User: The target is UPF0231 protein HI_1724 from Haemophilus influenzae: MDFQFTHYQGNVSVKCSMEHIALANWFNTEVRSNSDKILTALSTAKSLIENQEKVLIGTEYTLFLNADEVMVRANNLAIESDEILEQDFHYYDEESLAFCGTQDFIHFLQSYVDFIA

The starting design is a 63-residue minibinder: SPKLTPEQIKALEEGIEIAKGIRTAIAKAVRENPEIAEEGFQARKALALTELKYEKMIRRAQQ

A model of the two together, with the target as the first chain:
Amino acid sequence: MDFQFTHYQGNVSVKCSMEHIALANWFNTEVRSNSDKILTALSTAKSLIENQEKVLIGTEYTLFLNADEVMVRANNLAIESDEILEQDFHYYDEESLAFCGTQDFIHFLQSYVDFIA
Amino acid sequence: SPKLTPEQIKALEEGIEIAKGIRTAIAKAVRENPEIAEEGFQARKALALTELKYEKMIRRAQQ
């Protein structure tokens, strides 16, 4: 997973590759001014055991974590009409759904902690 | 909103858990076989959207 942290307008932002845009959006919207969300996500991901799932609900994005994978899902997918999901346009919005391995997610968050140190 | 029996709700909950298991197995397969990354991503997206549809059905039945 490729990512780059930068300082922007008194905050830290991240750019990710196209398949991880939803993760970048979670970071840039949920975390940008609240490092407690990073520490919570990091401790949660590190505490997972086999066959366990934990869910971190944000204002715009929700994380679904297990020992193998983290899924980032935009909350608006959960409240949108089923007609949007059933249309023949099978393009999933890259800004709304992303996956990464749980160890990659831990590395991502630890890299942020190192960046602000 | 449609009424579902307790047995139907349980079947949807089990379907969600099965779909999560398959999605996790595909994630493992993609890590070991990067050449299937696009197909693996599309399969995981489809499973995640199915999980979401079942979640919505359960939520509507409980209102």
């Amino acid at each position: 997973m490729d990512f780059q942290f930068t300082h922007y307008q008194g905050n830290v932002s991240v750019k990710c590759s196209m398949e991880h845009i939803a993760l970048a959006n979670w970071f840039n919207t949920e975390v940008r001014s609240n490092s407690d969300k990073i520490l919570t996500a990091l401790s949660t991901a590190k505490s997972l055991i086999e066959n366990q799932e934990k869910v971190l609900i944000g204002t715009e994005y929700t994380l679904f974590l297990n020992a193998d994978e983290v899924m980032v899902r935009a909350n608006n997918l959960a409240i949108e009409s089923d007609e949007i999901l059933e249309q023949d346009f099978h393009y999933y919005d890259e800004e709304s759904l992303a996956f990464c391995g749980t160890q990659d997610f831990i590395h991502f968050l630890q890299s942020y902690v190192d960046f602000i140190a | 909103s449609p009424k579902l029996t307790p047995e139907q709700i349980k079947a949807l909950e089990e379907g969600i858990e099965i779909a999560k298991g398959i999605r996790t197995a595909i994630a493992k397969a993609v890590r070991e076989n990067p050449e299937i990354a696009e197909e693996g991503f599309q399969a995981r997206k489809a499973l995640a959207l199915t999980e979401l549809k079942y979640e919505k059905m359960i939520r509507r039945a409980q209102q």

Where do they meet?

Reply: Along an acidic surface with hydrophobic patches. The binder's first helix faces target Glu53, Asn66, Asp68 and Glu69, while its second runs from target Phe99, Leu97 and Tyr92 to Leu77, Ala78 and Asp82. All structures and outcomes here are computed, and none is measured.

User: Would K45E+K53V in the binder hurt how it sticks to the target?

Reply: Yes, it's predicted to hurt. Binder Lys45 lies against target Tyr92 and Leu97 and hydrogen-bonds to the Tyr92 backbone, while binder Lys53 grazes target Glu86. The variant has no reliable pose, but removing positive charge and adding an acid plausibly suits this surface poorly. The start remains the parent, the design each variant builds on.

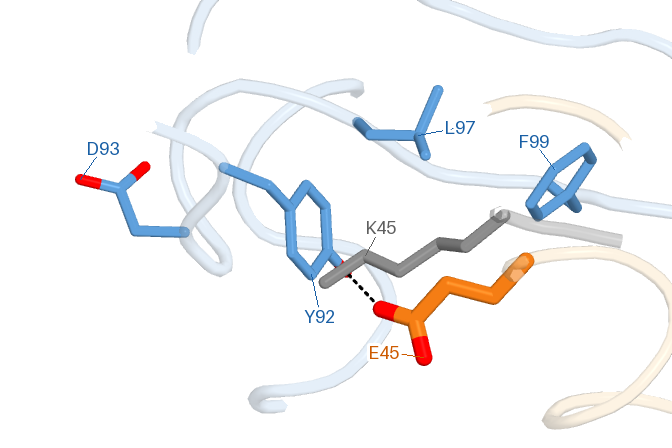
K45E near target Tyr92, Asp93, Leu97 and Phe99, with the old side chain gray, the new one orange and target residues blue. The close-ups each come from a single predicted structure, whose polar contacts are dashed; only those that persist from model to model count as bonds in the text.

User: Would the binder bind better or worse after R44V+E55D?

Reply: Worse, by prediction. The second helix has salt bridges from Arg44 to target Glu69 and from Glu55 to target Arg73. The new placement is uncertain, though valine cannot make the first bridge and aspartate may be too short for the second.

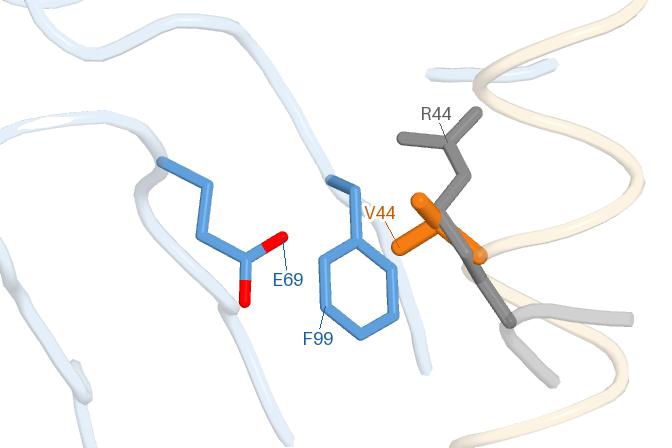
R44V beside target Glu69 and Phe99.

User: Is K28E+L52Q deleterious to binding?

Reply: Yes, it is predicted to be highly deleterious. Binder Lys28 pairs with target Asp68, and binder Leu52 rests on target Leu77 and Ala78. No dependable pose emerges; charge repulsion at the first site or a polar group on the hydrophobic patch could be responsible.

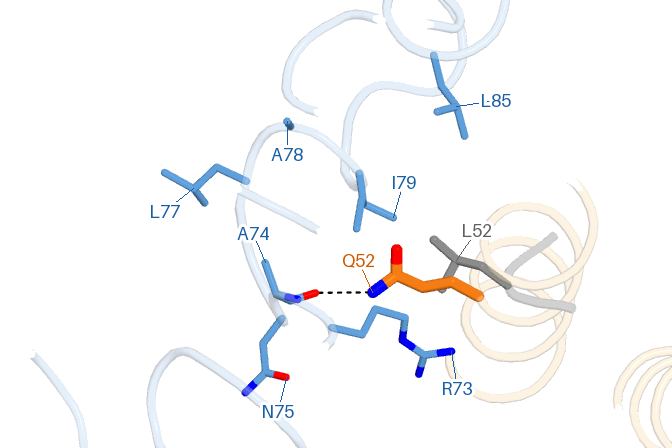
L52Q near target Arg73, Leu77 and Ala78.

User: Would K45Y+E55T hurt binding?

Reply: Yes, binding is expected to weaken. The variant gives up the lysine that hydrogen-bonds to target Tyr92 and the glutamate that pairs with target Arg73. Its position is too uncertain to show what tyrosine and threonine do instead.

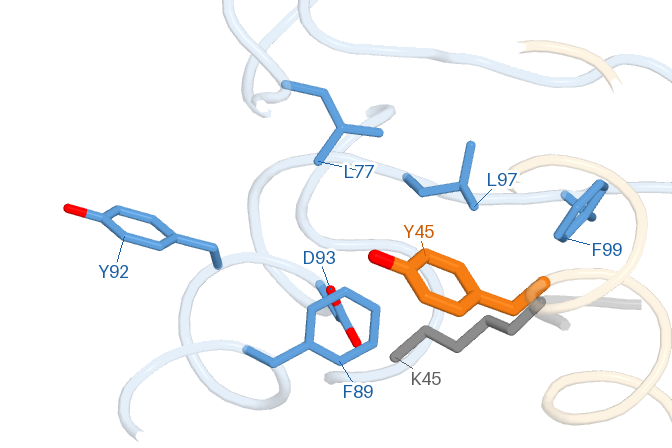
K45Y near target Phe89, Tyr92 and Leu97.

User: Is binding better or worse after F41L+E55W?

Reply: Better, the predictions say, and this becomes the parent. Binder Leu41 keeps the contact with target Phe99 and adds Glu19, while binder Ala48 now meets target Leu97. Binder Trp55 only brushes target Ala78, giving up the bridge to target Arg73, and binder Arg59 loses its hydrogen bond. The added packing may outweigh those losses, but neither replacement can be credited alone.

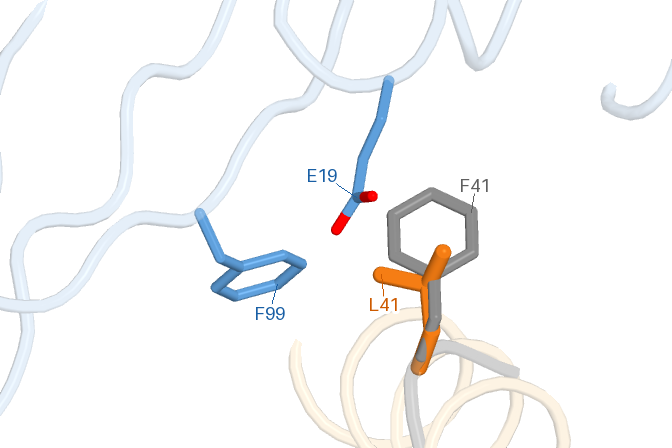
F41L beside target Glu19 and Phe99.

User: Is K45P+A48S deleterious?

Reply: Yes, severely so in the prediction. In this parent, Lys45 forms a salt bridge with target Asp93 and, like binder Ala48, touches target Leu97. The variant cannot be placed reliably. Proline probably disturbs the second helix, and serine brings a hydroxyl to a nonpolar contact.

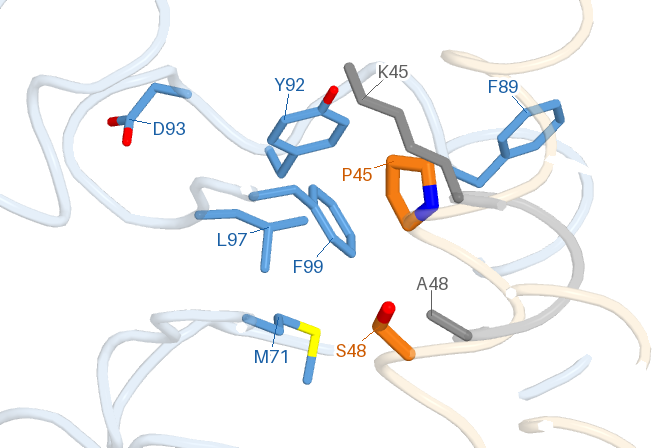
K45P+A48S near target Asp93, Leu97 and Phe99.

User: Would R31V+L41F hurt the binder's hold?

Reply: Yes, it's predicted to hurt a lot. Binder Arg31 grips target Asp68 through a salt bridge and a backbone hydrogen bond, and valine's side chain can make neither. With no trustworthy pose, that loss is only the likelier cause, since L41F simply restores the starting residue beside target Phe99.

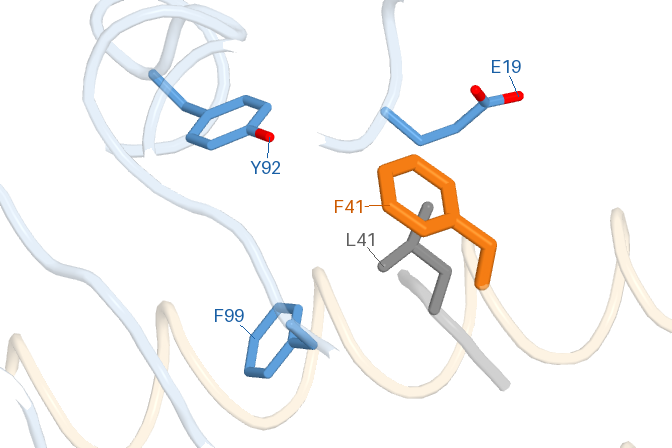
L41F near target Glu19, Tyr92 and Phe99.

User: Would it bind better or worse with R44Q+W55E?

Reply: Better, as computed, so both replacements carry forward. Binder Gln44 trades arginine's salt bridge with target Glu69 for a hydrogen bond and still lies on target Phe99. Binder Glu55 recovers its bridge to target Arg73. Elsewhere, binder Arg23 gains packing against target Glu69, while binder Arg31 loses its hydrogen bond and Leu41 leaves target Glu19. The gain could come from the restored bridge, the smaller glutamine, or both.

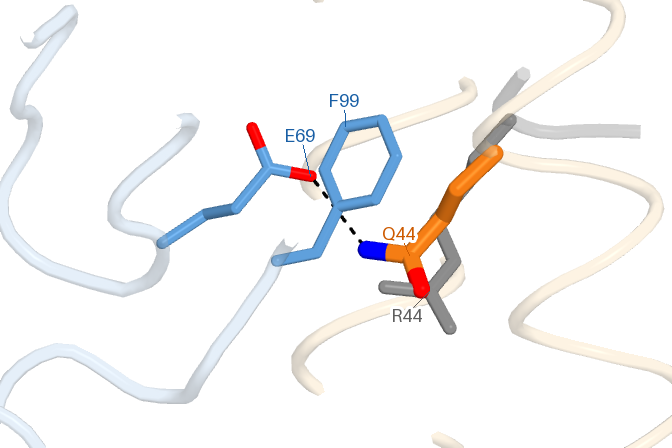
R44Q beside target Glu69 and Phe99.

User: Is R59N+Q63I deleterious to binding?

Reply: Yes, it is modelled as deleterious. The parent's Arg59 again hydrogen-bonds to the backbone of target Ala78, whereas the shorter asparagine makes no lasting contact. Binder position 63, at the chain's end, stays off the interface either way. Binder Arg31 regains its hydrogen bond, but Lys56 loses its bridge to target Asp82 and binder Arg23 its packing on target Glu69, which may add to the cost.

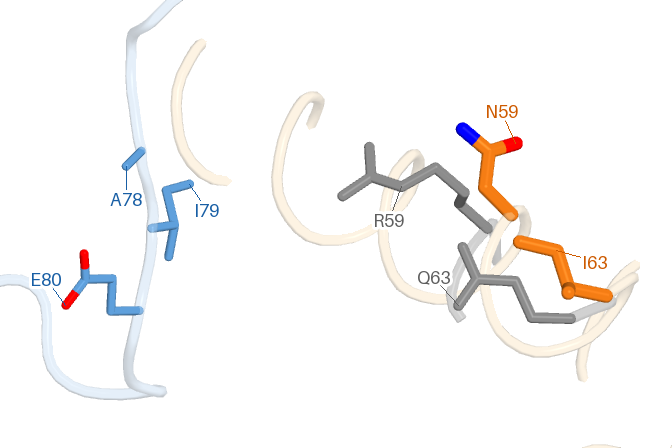
R59N+Q63I with target Ala78, Ile79 and Glu80.

User: Would A19K+L41F hurt how it sticks?

Reply: No, it's predicted to help, and this is the new parent. Binder Phe41 reaches target Glu19, His20 and Phe99, where leucine meets only Phe99. Binder Ala27 gains contact with target Asp68, binder Leu49 shifts from target Phe89 to Tyr92, and binder Lys45 lets go of target Asp93. Neither alanine nor lysine at binder position 19 keeps a contact. The broader ring may fit this parent well, or the added charge may attract the acidic target from a distance.

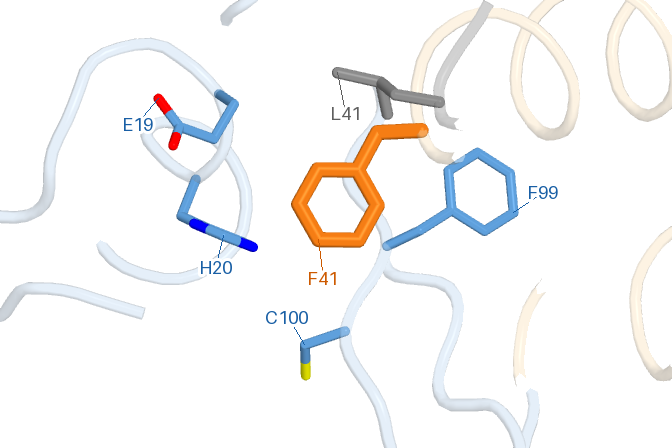
L41F beside target Glu19, His20 and Phe99.

User: Better or worse after F41L+K56E?

Reply: Much worse, by prediction. Binder Lys56 hydrogen-bonds to the backbones of target Leu77 and Glu80, lies against Ala78 and pairs with Asp82. Glutamate only touches target Ser81, and binder Leu41 misses target His20. The charge reversal probably dominates, since leucine at 41 appears in earlier improved designs.

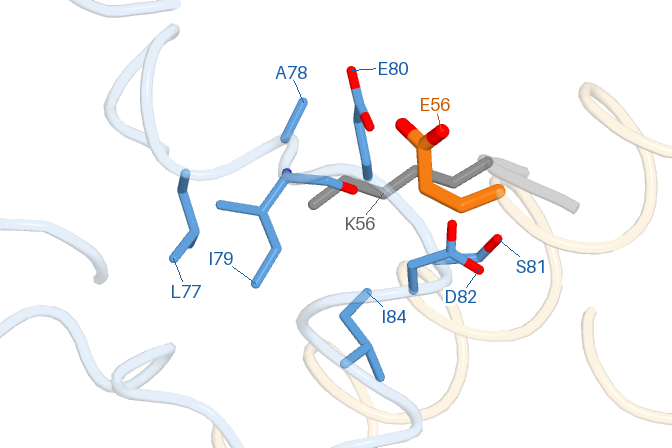
K56E near target Leu77, Glu80, Ser81 and Asp82.

User: Is R23L+T24N deleterious?

Reply: Yes, a large loss is expected. On the first helix, Arg23 bridges to target Glu69 and leans on target Phe99, while binder Thr24 hydrogen-bonds to target Asn66. The variant's pose is unresolved, but leucine cannot pair with an acid, and asparagine may not reproduce threonine's geometry.

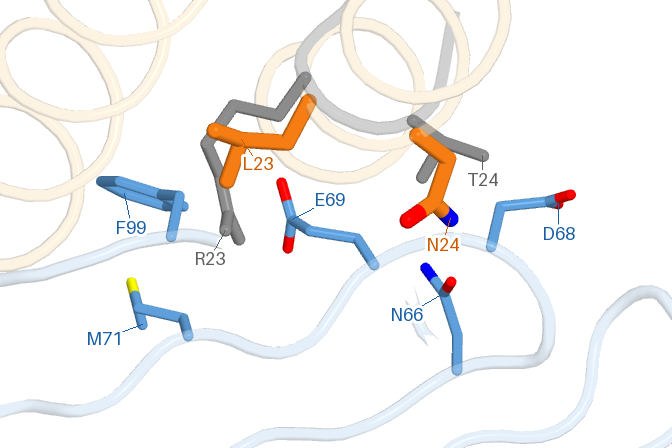
R23L+T24N laid onto the parent's pose, near target Asn66, Asp68, Glu69 and Phe99.

User: Would R23F+A48G hurt binding?

Reply: Yes, it's predicted to hurt badly. Phenylalanine cannot keep the salt bridge to target Glu69, and glycine removes the methyl group that binder Ala48 now sets against target Phe99. Glycine may also loosen the helix, though no credible pose is available to clarify the cause.

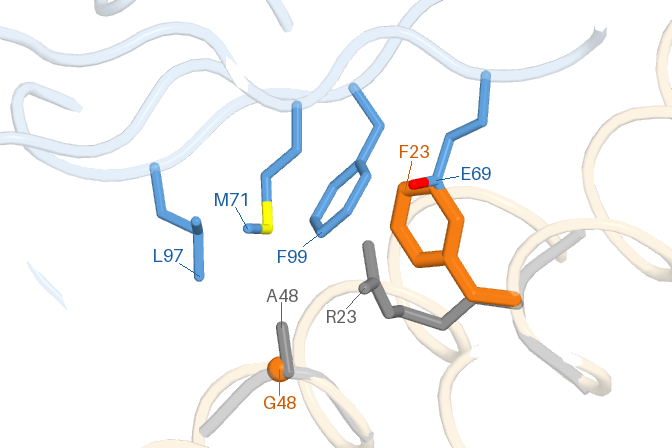
R23F+A48G laid onto the parent's pose, near target Glu69, Met71, Leu97 and Phe99.

User: Would it bind better or worse after K45L+K53N?

Reply: Far worse, as modelled. Binder Leu45 keeps the contact with target Leu97 and adds Tyr92. However, the parent's Lys53 forms a salt bridge with target Glu86, whereas asparagine just skims target Leu85, and binder Phe41 also loses target His20. These changes hardly explain so large a drop; losing positive charge near an acidic surface may contribute.

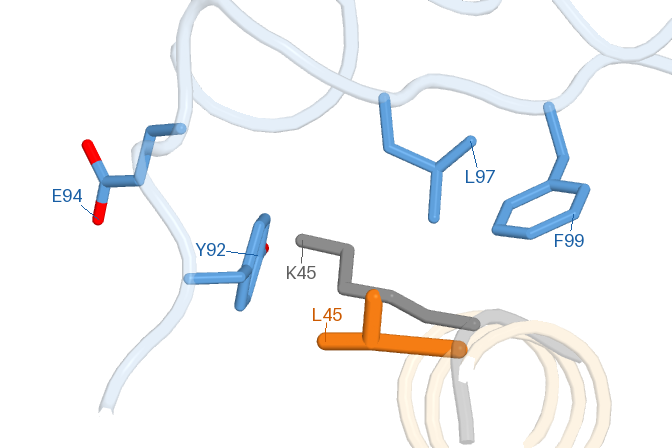
K45L near target Tyr92, Glu94 and Leu97.

User: Is A27V+A48M deleterious?

Reply: Yes, strongly, according to the prediction. Binder Ala27 sits against target Asp68 and Glu69, and binder Ala48 against target Phe99. The variant finds no convincing placement, perhaps because larger side chains hold the helices away from the surface.

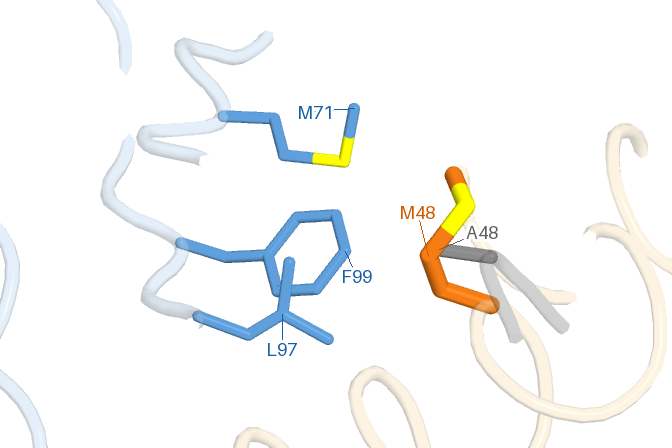
A48M near target Met71, Leu97 and Phe99.

User: Would T24H+A27Y hurt the interaction?

Reply: Yes, the expected damage is large. Binder Thr24 and Ala27 are compact residues lying against the target's Asn66, Asp68 and Glu69. Rings here probably crowd that stretch and disrupt the hydrogen bond to Asn66, although the resulting arrangement is uncertain.

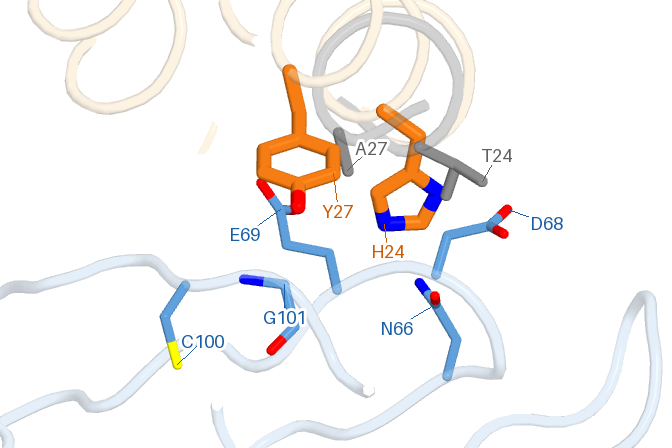
T24H+A27Y near target Asn66, Asp68 and Glu69.

User: Is binding better or worse with Q44L+A48L?

Reply: Much worse, the predictions say. Binder Gln44 and Ala48 both touch target Phe99, and the glutamine hydrogen-bonds to target Glu69. No reliable pose results, but leucine at 44 cannot make that bond, and at 48 it may be too bulky.

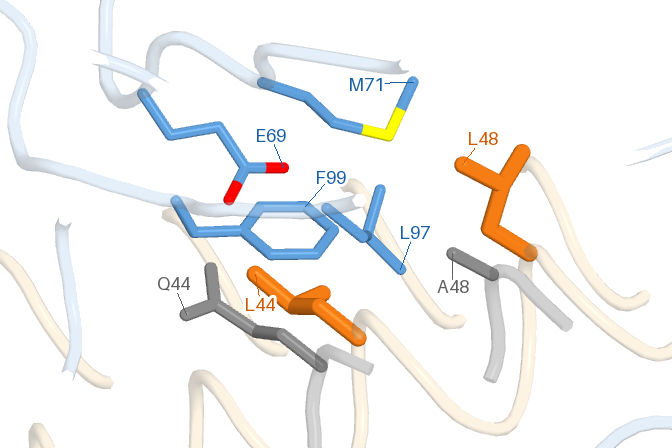
Q44L+A48L near target Glu69, Met71, Leu97 and Phe99.

User: Which design comes out best overall?

Reply: The one carrying A19K+R44Q relative to the start, with positions 41 and 55 back at their original residues. It is predicted to bind far better than the start, and its modelled interface is confident.

Its sequence is: SPKLTPEQIKALEEGIEIKKGIRTAIAKAVRENPEIAEEGFQAQKALALTELKYEKMIRRAQQ

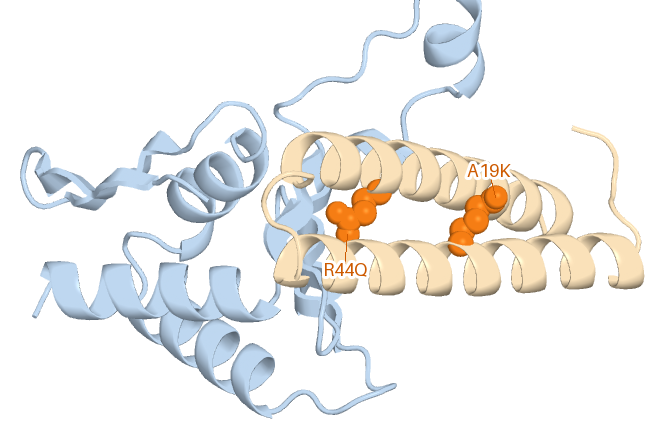
The whole final complex, with the target pale blue, the binder pale orange and the A19K and R44Q side chains as orange spheres.

User: What does this target want from a binder?

Reply: The predictions favor positive side chains facing its acids: binder Lys20 with target Glu53, Arg23 with target Glu69, Lys28 and Arg31 with target Asp68, Lys53 with target Glu86, and Lys56 with target Asp82 and nearby backbone. They also favor hydrogen bonds from binder Thr24 to target Asn66 and from binder Gln44 to target Glu69.

For packing, they favor a hydrophobic residue at binder position 41 against target Phe99, phenylalanine in the best design. Binder Leu49 covers target Tyr92 and Leu97, binder Lys45 lies along Leu97, and binder Leu52 covers target Leu77 and Ala78. Alanines at binder positions 27 and 48 seem to allow a close approach.

They disfavor variants that remove or reverse the interface lysines' charge, replace Arg23, Arg31 or Arg59, add bulk at 24, 27 or 48, make 44 nonpolar, or put proline or glycine in the second helix. Because the replacements come in pairs, each preference at a single position remains an inference.